A minibinder for an Lrp family regulator from Promicromonospora sukumoe

The target is a DNA-binding transcriptional regulator of the Lrp family from Promicromonospora sukumoe, possibly just one domain of it. Its site combines an exposed strand edge with a neighboring helix. None of these 91-residue binders has been made or assayed, so structures and outcomes alike are computed.

Target sequence: MAPKPASRRRSVAGPSDGGGPVEVLAQVVVRPDGDLAAFEAALAGSPAVLSAWQSTGEADYVAHLACRSLRDVEAELRRVREHPAVRRVTAQLLLHRVTAAGPAGPASPARPTGPTGSEQA

Starting binder: HEEYDIFKITVKLKNKNGEELTLQAIGSYPKGEEYEIDVEYVVDFFVLLASSLGDVEVKEMEADVTSEKDEEEYKKIKKLFEEKFEKVLKQ

Structure prediction before any mutation:
Amino acid sequence: MAPKPASRRRSVAGPSDGGGPVEVLAQVVVRPDGDLAAFEAALAGSPAVLSAWQSTGEADYVAHLACRSLRDVEAELRRVREHPAVRRVTAQLLLHRVTAAGPAGPASPARPTGPTGSEQA
Amino acid sequence: HEEYDIFKITVKLKNKNGEELTLQAIGSYPKGEEYEIDVEYVVDFFVLLASSLGDVEVKEMEADVTSEKDEEEYKKIKKLFEEKFEKVLKQ
């Protein structure tokens, strides 16, 4: 049998050994009278926000956060939640990262081609 | 598409000021692979974020899971969350 990695070397939910970042998707519903330009600027100015998108459906924005710790995630989520334009937040802890096996080049499914947050700038 | 198991836990929170926060832990993985969910990591996320809202009542906690193993993991998470969060409320 090819040695299957020990359970800690497989795609384990969460950074149980402290090797990877804590990642969260924040789904944000804004207030009807919220200052969206100010909110988008706040997202763009946050080093914890890897990507953000204006979206359709249940949320108005989706932001991908990556932090070194749960405490940092809490602080960033509190900052988002407390922004005057924000009505409601759903925070999704991302447990399992599916990684592409192809080494030849980036698969780039995360490279947006449409309207995106400030990340594209 | 490959067959995948899905693991999603949702916790809906409300404080006495009417502020709401929804927390989720979500993942998927191929069937037949051995994965372990880090129960303490998920619980710590829920407890920390619930505590940050202050004076919180858990309005709803539920899971959408596709395997019996993950149902057992959810039960562990729920029990540990309730135990740890009860201690936070008593402080």

The binder's second strand pairs with the target's edge, its T22, Q24 and I26 making backbone hydrogen bonds along target V89, A91, L93 and L95. Its first helix lays Y41, F45, L48 and L49 across a surface that includes target L70, L77 and L93, while binder S52 hydrogen-bonds to target E74. Each variant is compared with the parent sequence, the best design up to that point.

Against the target, Y41F, L49V, E73Y and F85L make for a better predicted binder. Losing the hydroxyl at binder position 41 gives up target P15 but preserves contact with G14 and the hydrophobic V22, L70 and L93. Binder V49 still reaches target E74 and L77, positions 73 and 85 lie off the interface, and binder Y35 leaves target H96. The contacts don't explain the gain, but all four swaps enter the parent sequence.

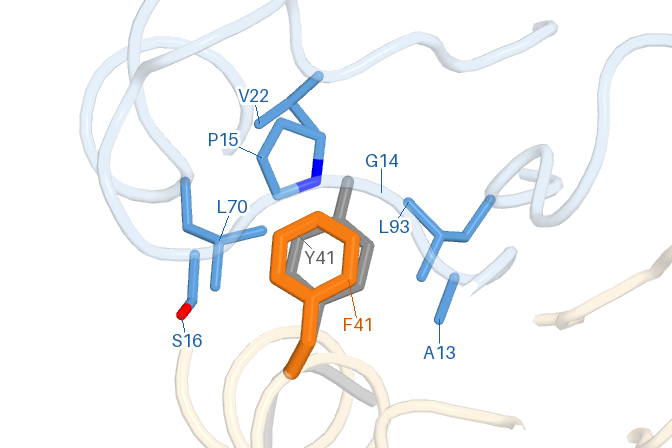
Y41F near target V22, L70 and L93, with the old side chain gray, the new one orange and target residues blue. These views use one predicted model apiece and draw its polar contacts as dashes; the text follows the consensus of the predictions, so the two can differ.

For the A25Y, F41L, L53H variant, the predicted strength of binding shrinks sharply. Binder H53 gains a hydrogen bond to target R81, but L41 loses target V22 and the binder shifts. Beside the enlarged Y25, binder I26 loses its backbone bonds to target L93 and L95, suggesting that the strand pairing is peeling open.

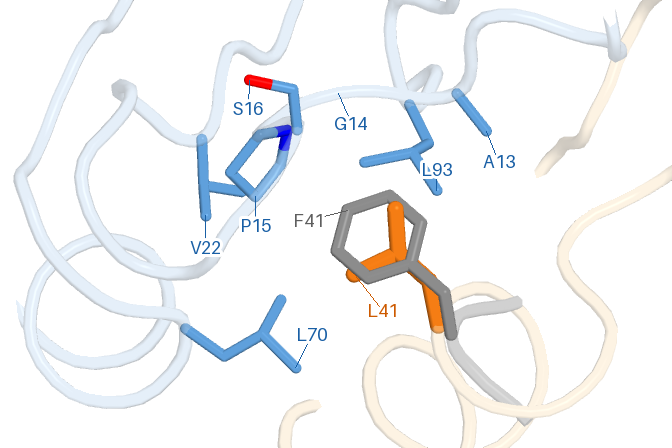
F41L with target P15, V22, L70 and L93.

The Q24H, S28F, Y29I variant binds the target worse, probably. Binder H24 keeps its backbone pairing but loses glutamine's hydrogen bond to target Q92 and its contact with T90, perhaps because a ring cannot mimic the flexible amide. Binder F28 only grazes the target, and new contacts from I29 to target V12 and E36 to target R10 evidently do not compensate.

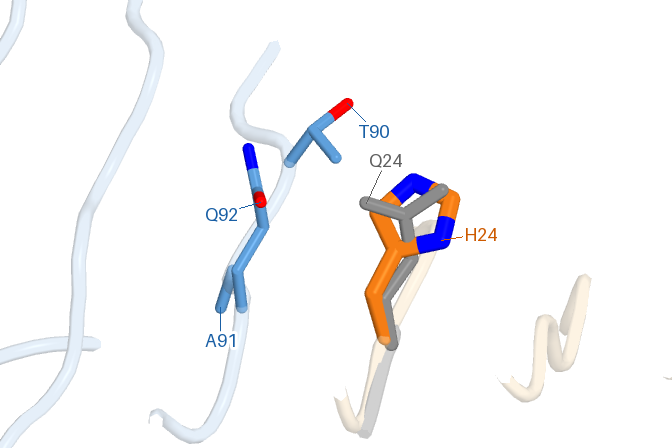
Q24H beside target T90, A91 and Q92.

Compared with the parent sequence, the binder carrying L21V, E36Y and F41Y shows essentially no change in predicted affinity. The restored tyrosine hydrogen-bonds to the backbone of target A13, binder V21 trades target V89 for R81, and Y36 stays peripheral. Either aromatic ring seems acceptable at position 41. The parent sequence stands.

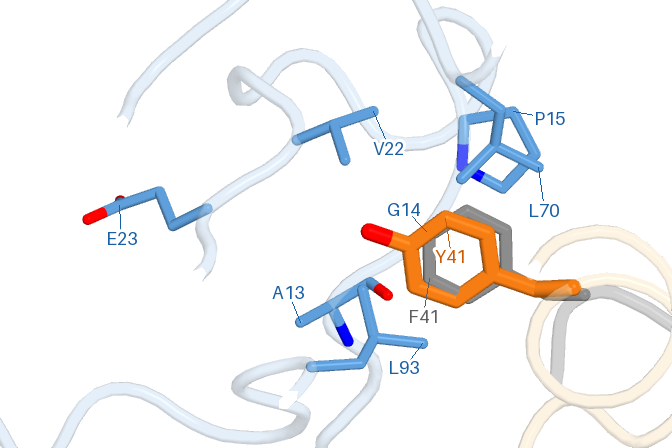
F41Y with target A13, P15, V22, L70 and L93.

E34P, D38S and L48H make for a much worse binder in the prediction. Binder L48 lay against target L70 and E74, whereas the more polar histidine only brushes E74, and binder S52 loses its hydrogen bond there. That looks more consequential than the loop changes, where P34 makes no lasting contact and S38 meets target A13.

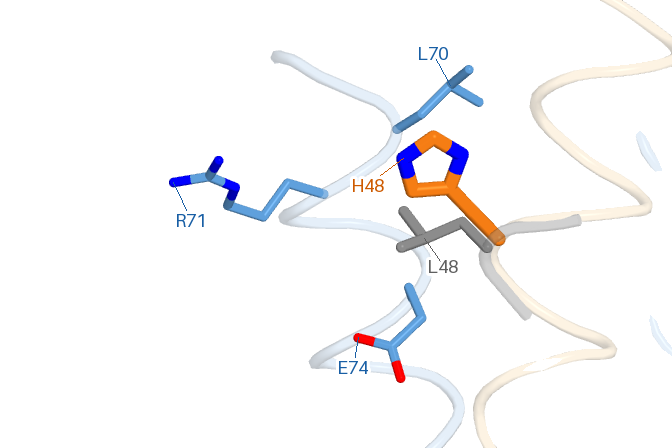
L48H near target L70, R71 and E74.

With F7I, F41A and F45M, the modelled strength of binding falls steeply. Binder I7 no longer reaches target L95, and A41 abandons target V22, L70 and L93, touching just P15. Binder M45 holds target L70 and L93 but exchanges V24 for V73. Removing three rings at once probably leaves the hydrophobic surface underfilled.

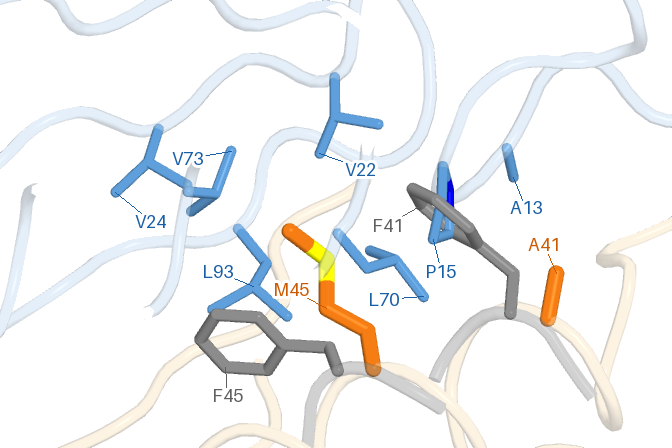
F45M and F41A with target V22, V24, L70, V73 and L93.

The Y4N, Y35E, E36L, L53K variant probably binds far worse, and it cannot be placed reliably on the target. Binder positions 4, 35 and 36 had little or no contact to lose. Lysine at 53 would bring a positive charge up to target R81, where leucine rested, but repulsion is only a guess.

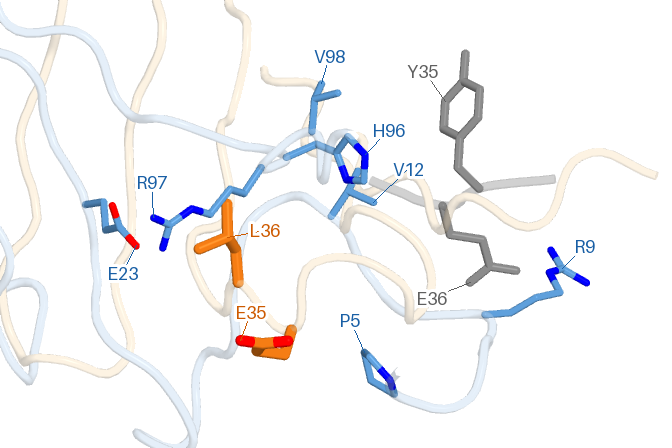
E36L and Y35E, with the variant laid onto the earlier design's pose, near target R9, V12 and H96.

Relative to the parent sequence, the binder carrying Q24N, I26L and L48G shows a large loss of predicted affinity. Binder N24 and L26 retain the strand pairing, and N24 still hydrogen-bonds to target Q92, though it loses T90. Glycine at 48 uncovers target L70, and binder S52 lets go of target E74. Glycine also favors helices poorly, making it the likeliest cause.

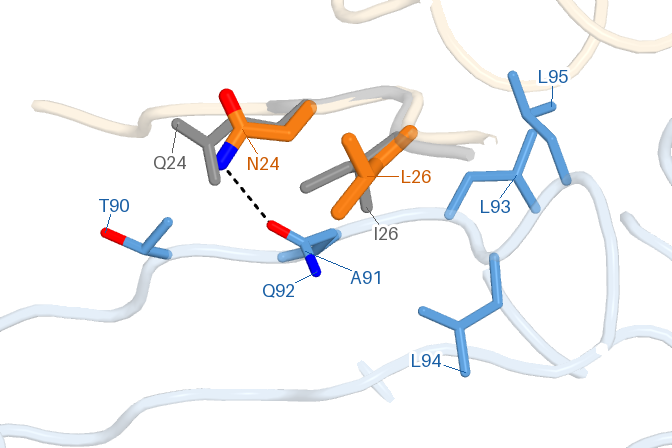
Q24N and I26L along target T90 through L95.

Against the target, F7I, G27M and F45S make for a far worse predicted binder, with no dependable binding geometry. Binder F45 covered target V24, L70 and L93, a greasy patch ill suited to a small, polar serine. The swaps at 7 and 27 also alter residues near target L95, so the blame may be shared.

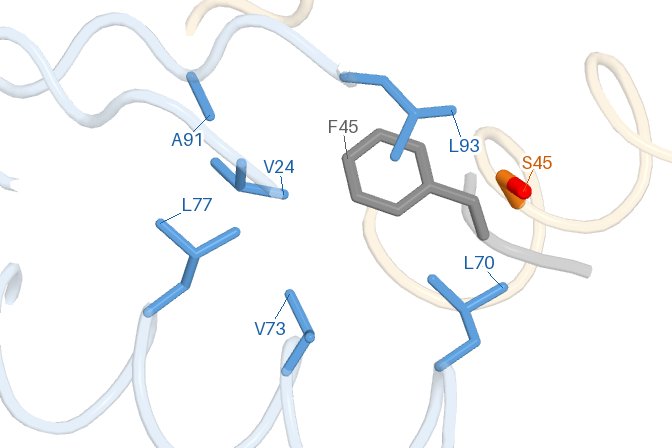
F45S with target V24, L70, L77 and L93.

For the Q24E, F41L, F45P variant, the expected strength of binding drops heavily, and no trustworthy complex emerges. Proline removes the ring at binder position 45 and, lacking a backbone NH, probably disrupts the helix. Position 41 loses its ring too, and glutamate puts a charge where binder Q24 met target Q92.

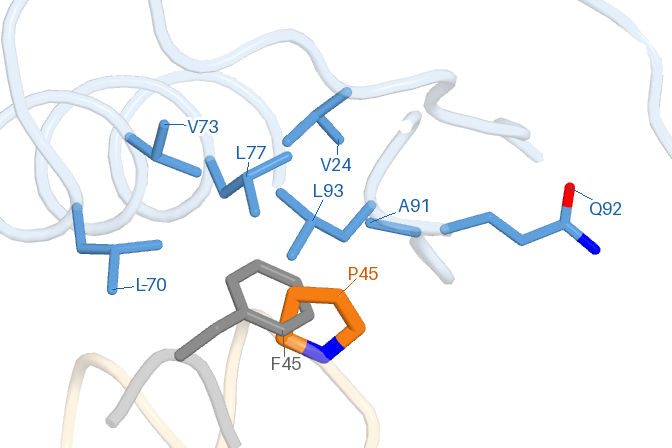
F45P with target V24, L70, V73 and L93.

The F7L, L23R, S28I, L48A variant binds the target much worse, probably. Binder R23 forms a salt bridge with target E74, and I28 remains marginal, but hydrophobic contact erodes. Binder A48 loses target L70, L7 scarcely reaches target L95, and binder L21 and V49 come away from their partners. The new charge pair apparently cannot offset this.

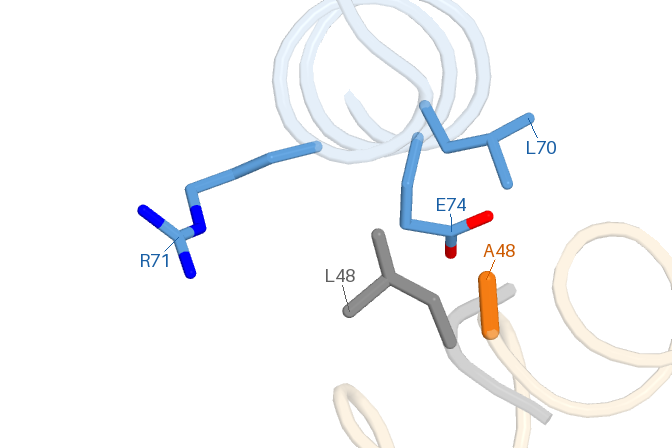
L48A near target L70, R71 and E74.

In comparison to the parent sequence, the binder carrying A25L, E34N, D44T and L53W shows a severe loss of computed affinity. Binder L25 adds contact with target L93, T44 settles against target L70, W53 stays on target R81, and N34 remains peripheral. Yet binder I26 again loses its backbone bonds to target L93 and L95. Both enlargements of A25 coincide with this, so bulk there may wedge the strands apart.

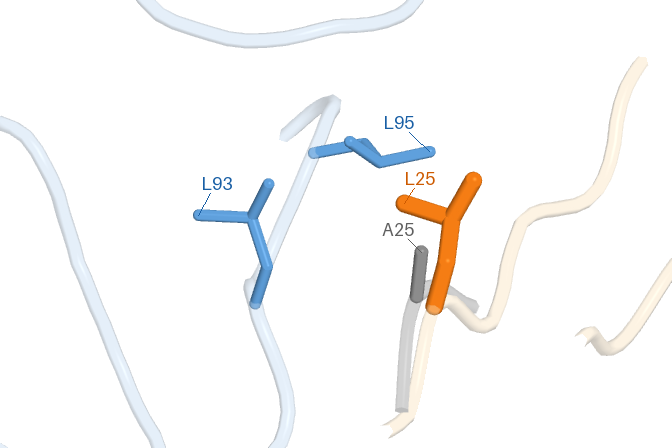
A25L beside target L93 and L95.

I26V, Y29M and E36D make for a binder predicted to be about unchanged. Although the binder shifts, V26 keeps the contact with target Q92 and the backbone bonds, which need no particular side chain. Binder positions 29 and 36 only skim the target before and after. These swaps are not kept.

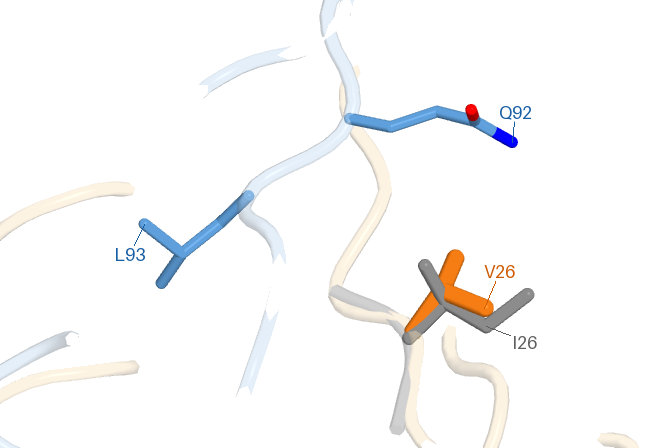
I26V beside target Q92 and L93, with the old binder laid onto the new pose.

With Q24F, G27T, F45Y and L53Y, the predicted strength of binding declines greatly, and the placement becomes uncertain. Phenylalanine at binder position 24 cannot make the side-chain hydrogen bond to target Q92, while Y45 would push a hydroxyl toward target V24, L70 and L93. Either could be costly, and neither is separable from the swaps at 27 and 53.

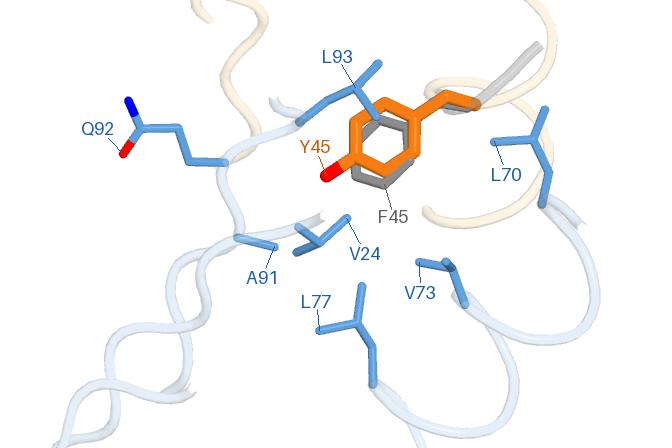
F45Y with target V24, L70, A91 and L93.

The Q24N, Y29I, P30R, F41L variant likely binds the target worse. Binder N24 keeps its hydrogen bond to target Q92, and I29 and R30 make no lasting contact. Binder L41 holds only target L70, losing V22 and L93, and as the binder shifts its A25 leaves target L95. Leucine seems to span this patch less well than a ring.

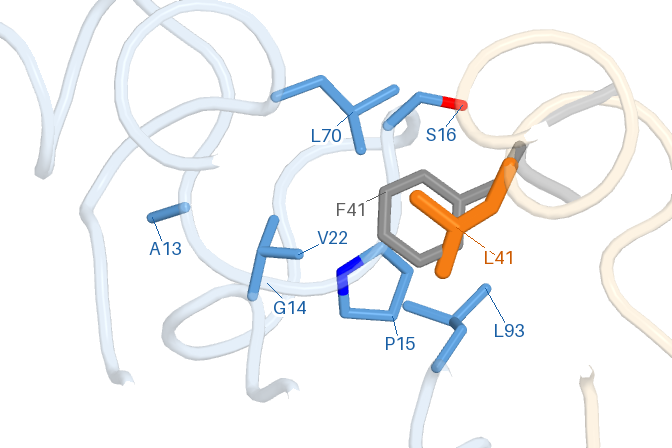
F41L near target G14, V22, L70 and L93.

Set against the parent sequence, the binder carrying L23H, D38L, F45Y and L53V shows a major loss of predicted affinity and has no credible docked position. Binder residues 23 and 38 had only glancing contacts, and valine shortens the side chain facing target R81. Both variants with Y45 fare this way, consistent with a hydroxyl being unwelcome in the hydrophobic patch.

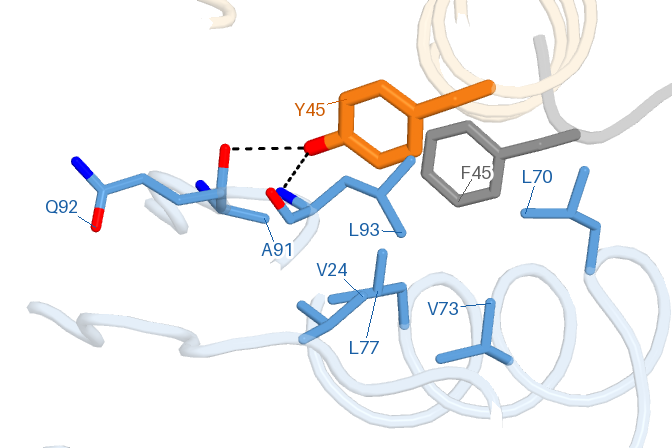
F45Y among target V24, L70, V73, L77 and L93.

Against the target, N17K, L53F and V56P make for a better predicted binder. Binder F53 replaces leucine against target R81, where a ring could stack on the guanidinium group. Binder K17 and P56 sit in loops off the interface, though proline may stiffen its loop. Binder L21 gains target R81, V42 gains L95 and F45 gains L77, while F41 loses G14. No swap can be credited alone, especially as tryptophan and tyrosine at 53 appeared in much poorer variants. All three are kept.

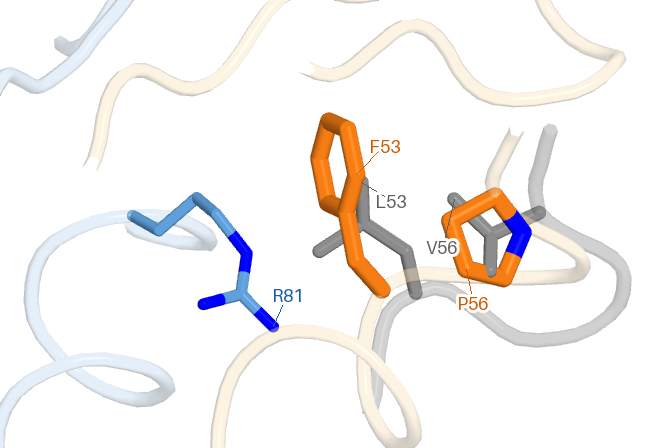
L53F and V56P, with target R81.

This variant is the best overall, with a confidently modelled interface and better predicted binding than the start. It carries N17K, Y41F, L49V, L53F, V56P, E73Y and F85L.

Final binder: HEEYDIFKITVKLKNKKGEELTLQAIGSYPKGEEYEIDVEFVVDFFVLVASSFGDPEVKEMEADVTSEKDEEYYKKIKKLFEEKLEKVLKQ

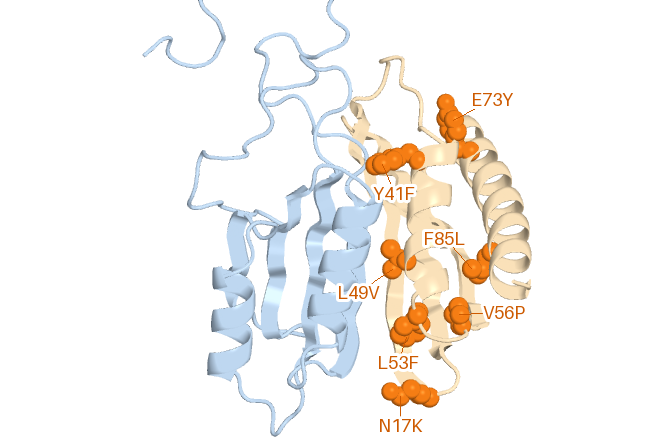
The final complex, with the target pale blue, the binder pale orange and side chains that differ from the start as orange spheres.

The predictions favor a binder that pairs with the target's strand edge and covers the hydrophobic surface beside it, though every swap was judged in company. On the binder's strand, that means intact backbone bonds from positions 22, 24 and 26, glutamine at 24 facing target Q92, a small alanine at 25, and isoleucine or valine at 26. Binder F7 is favored against target L95.

On the binder's helix, they favor phenylalanine or tyrosine at 41 over target V22, L70 and L93, and phenylalanine at 45 over target V24, L70, L77 and L93. Leucine at 48 covers target L70 and may support binder S52's hydrogen bond to target E74, while valine suffices at 49. Just beyond, the best design sets phenylalanine at 53 against target R81.

They disfavor bulk at binder position 25, smaller or polar replacements at 45 and 48, loss of the ring at 41, and proline or glycine in the contact helix. An added salt bridge or hydrogen bond does not rescue predicted binding when strand pairing or hydrophobic coverage is lost.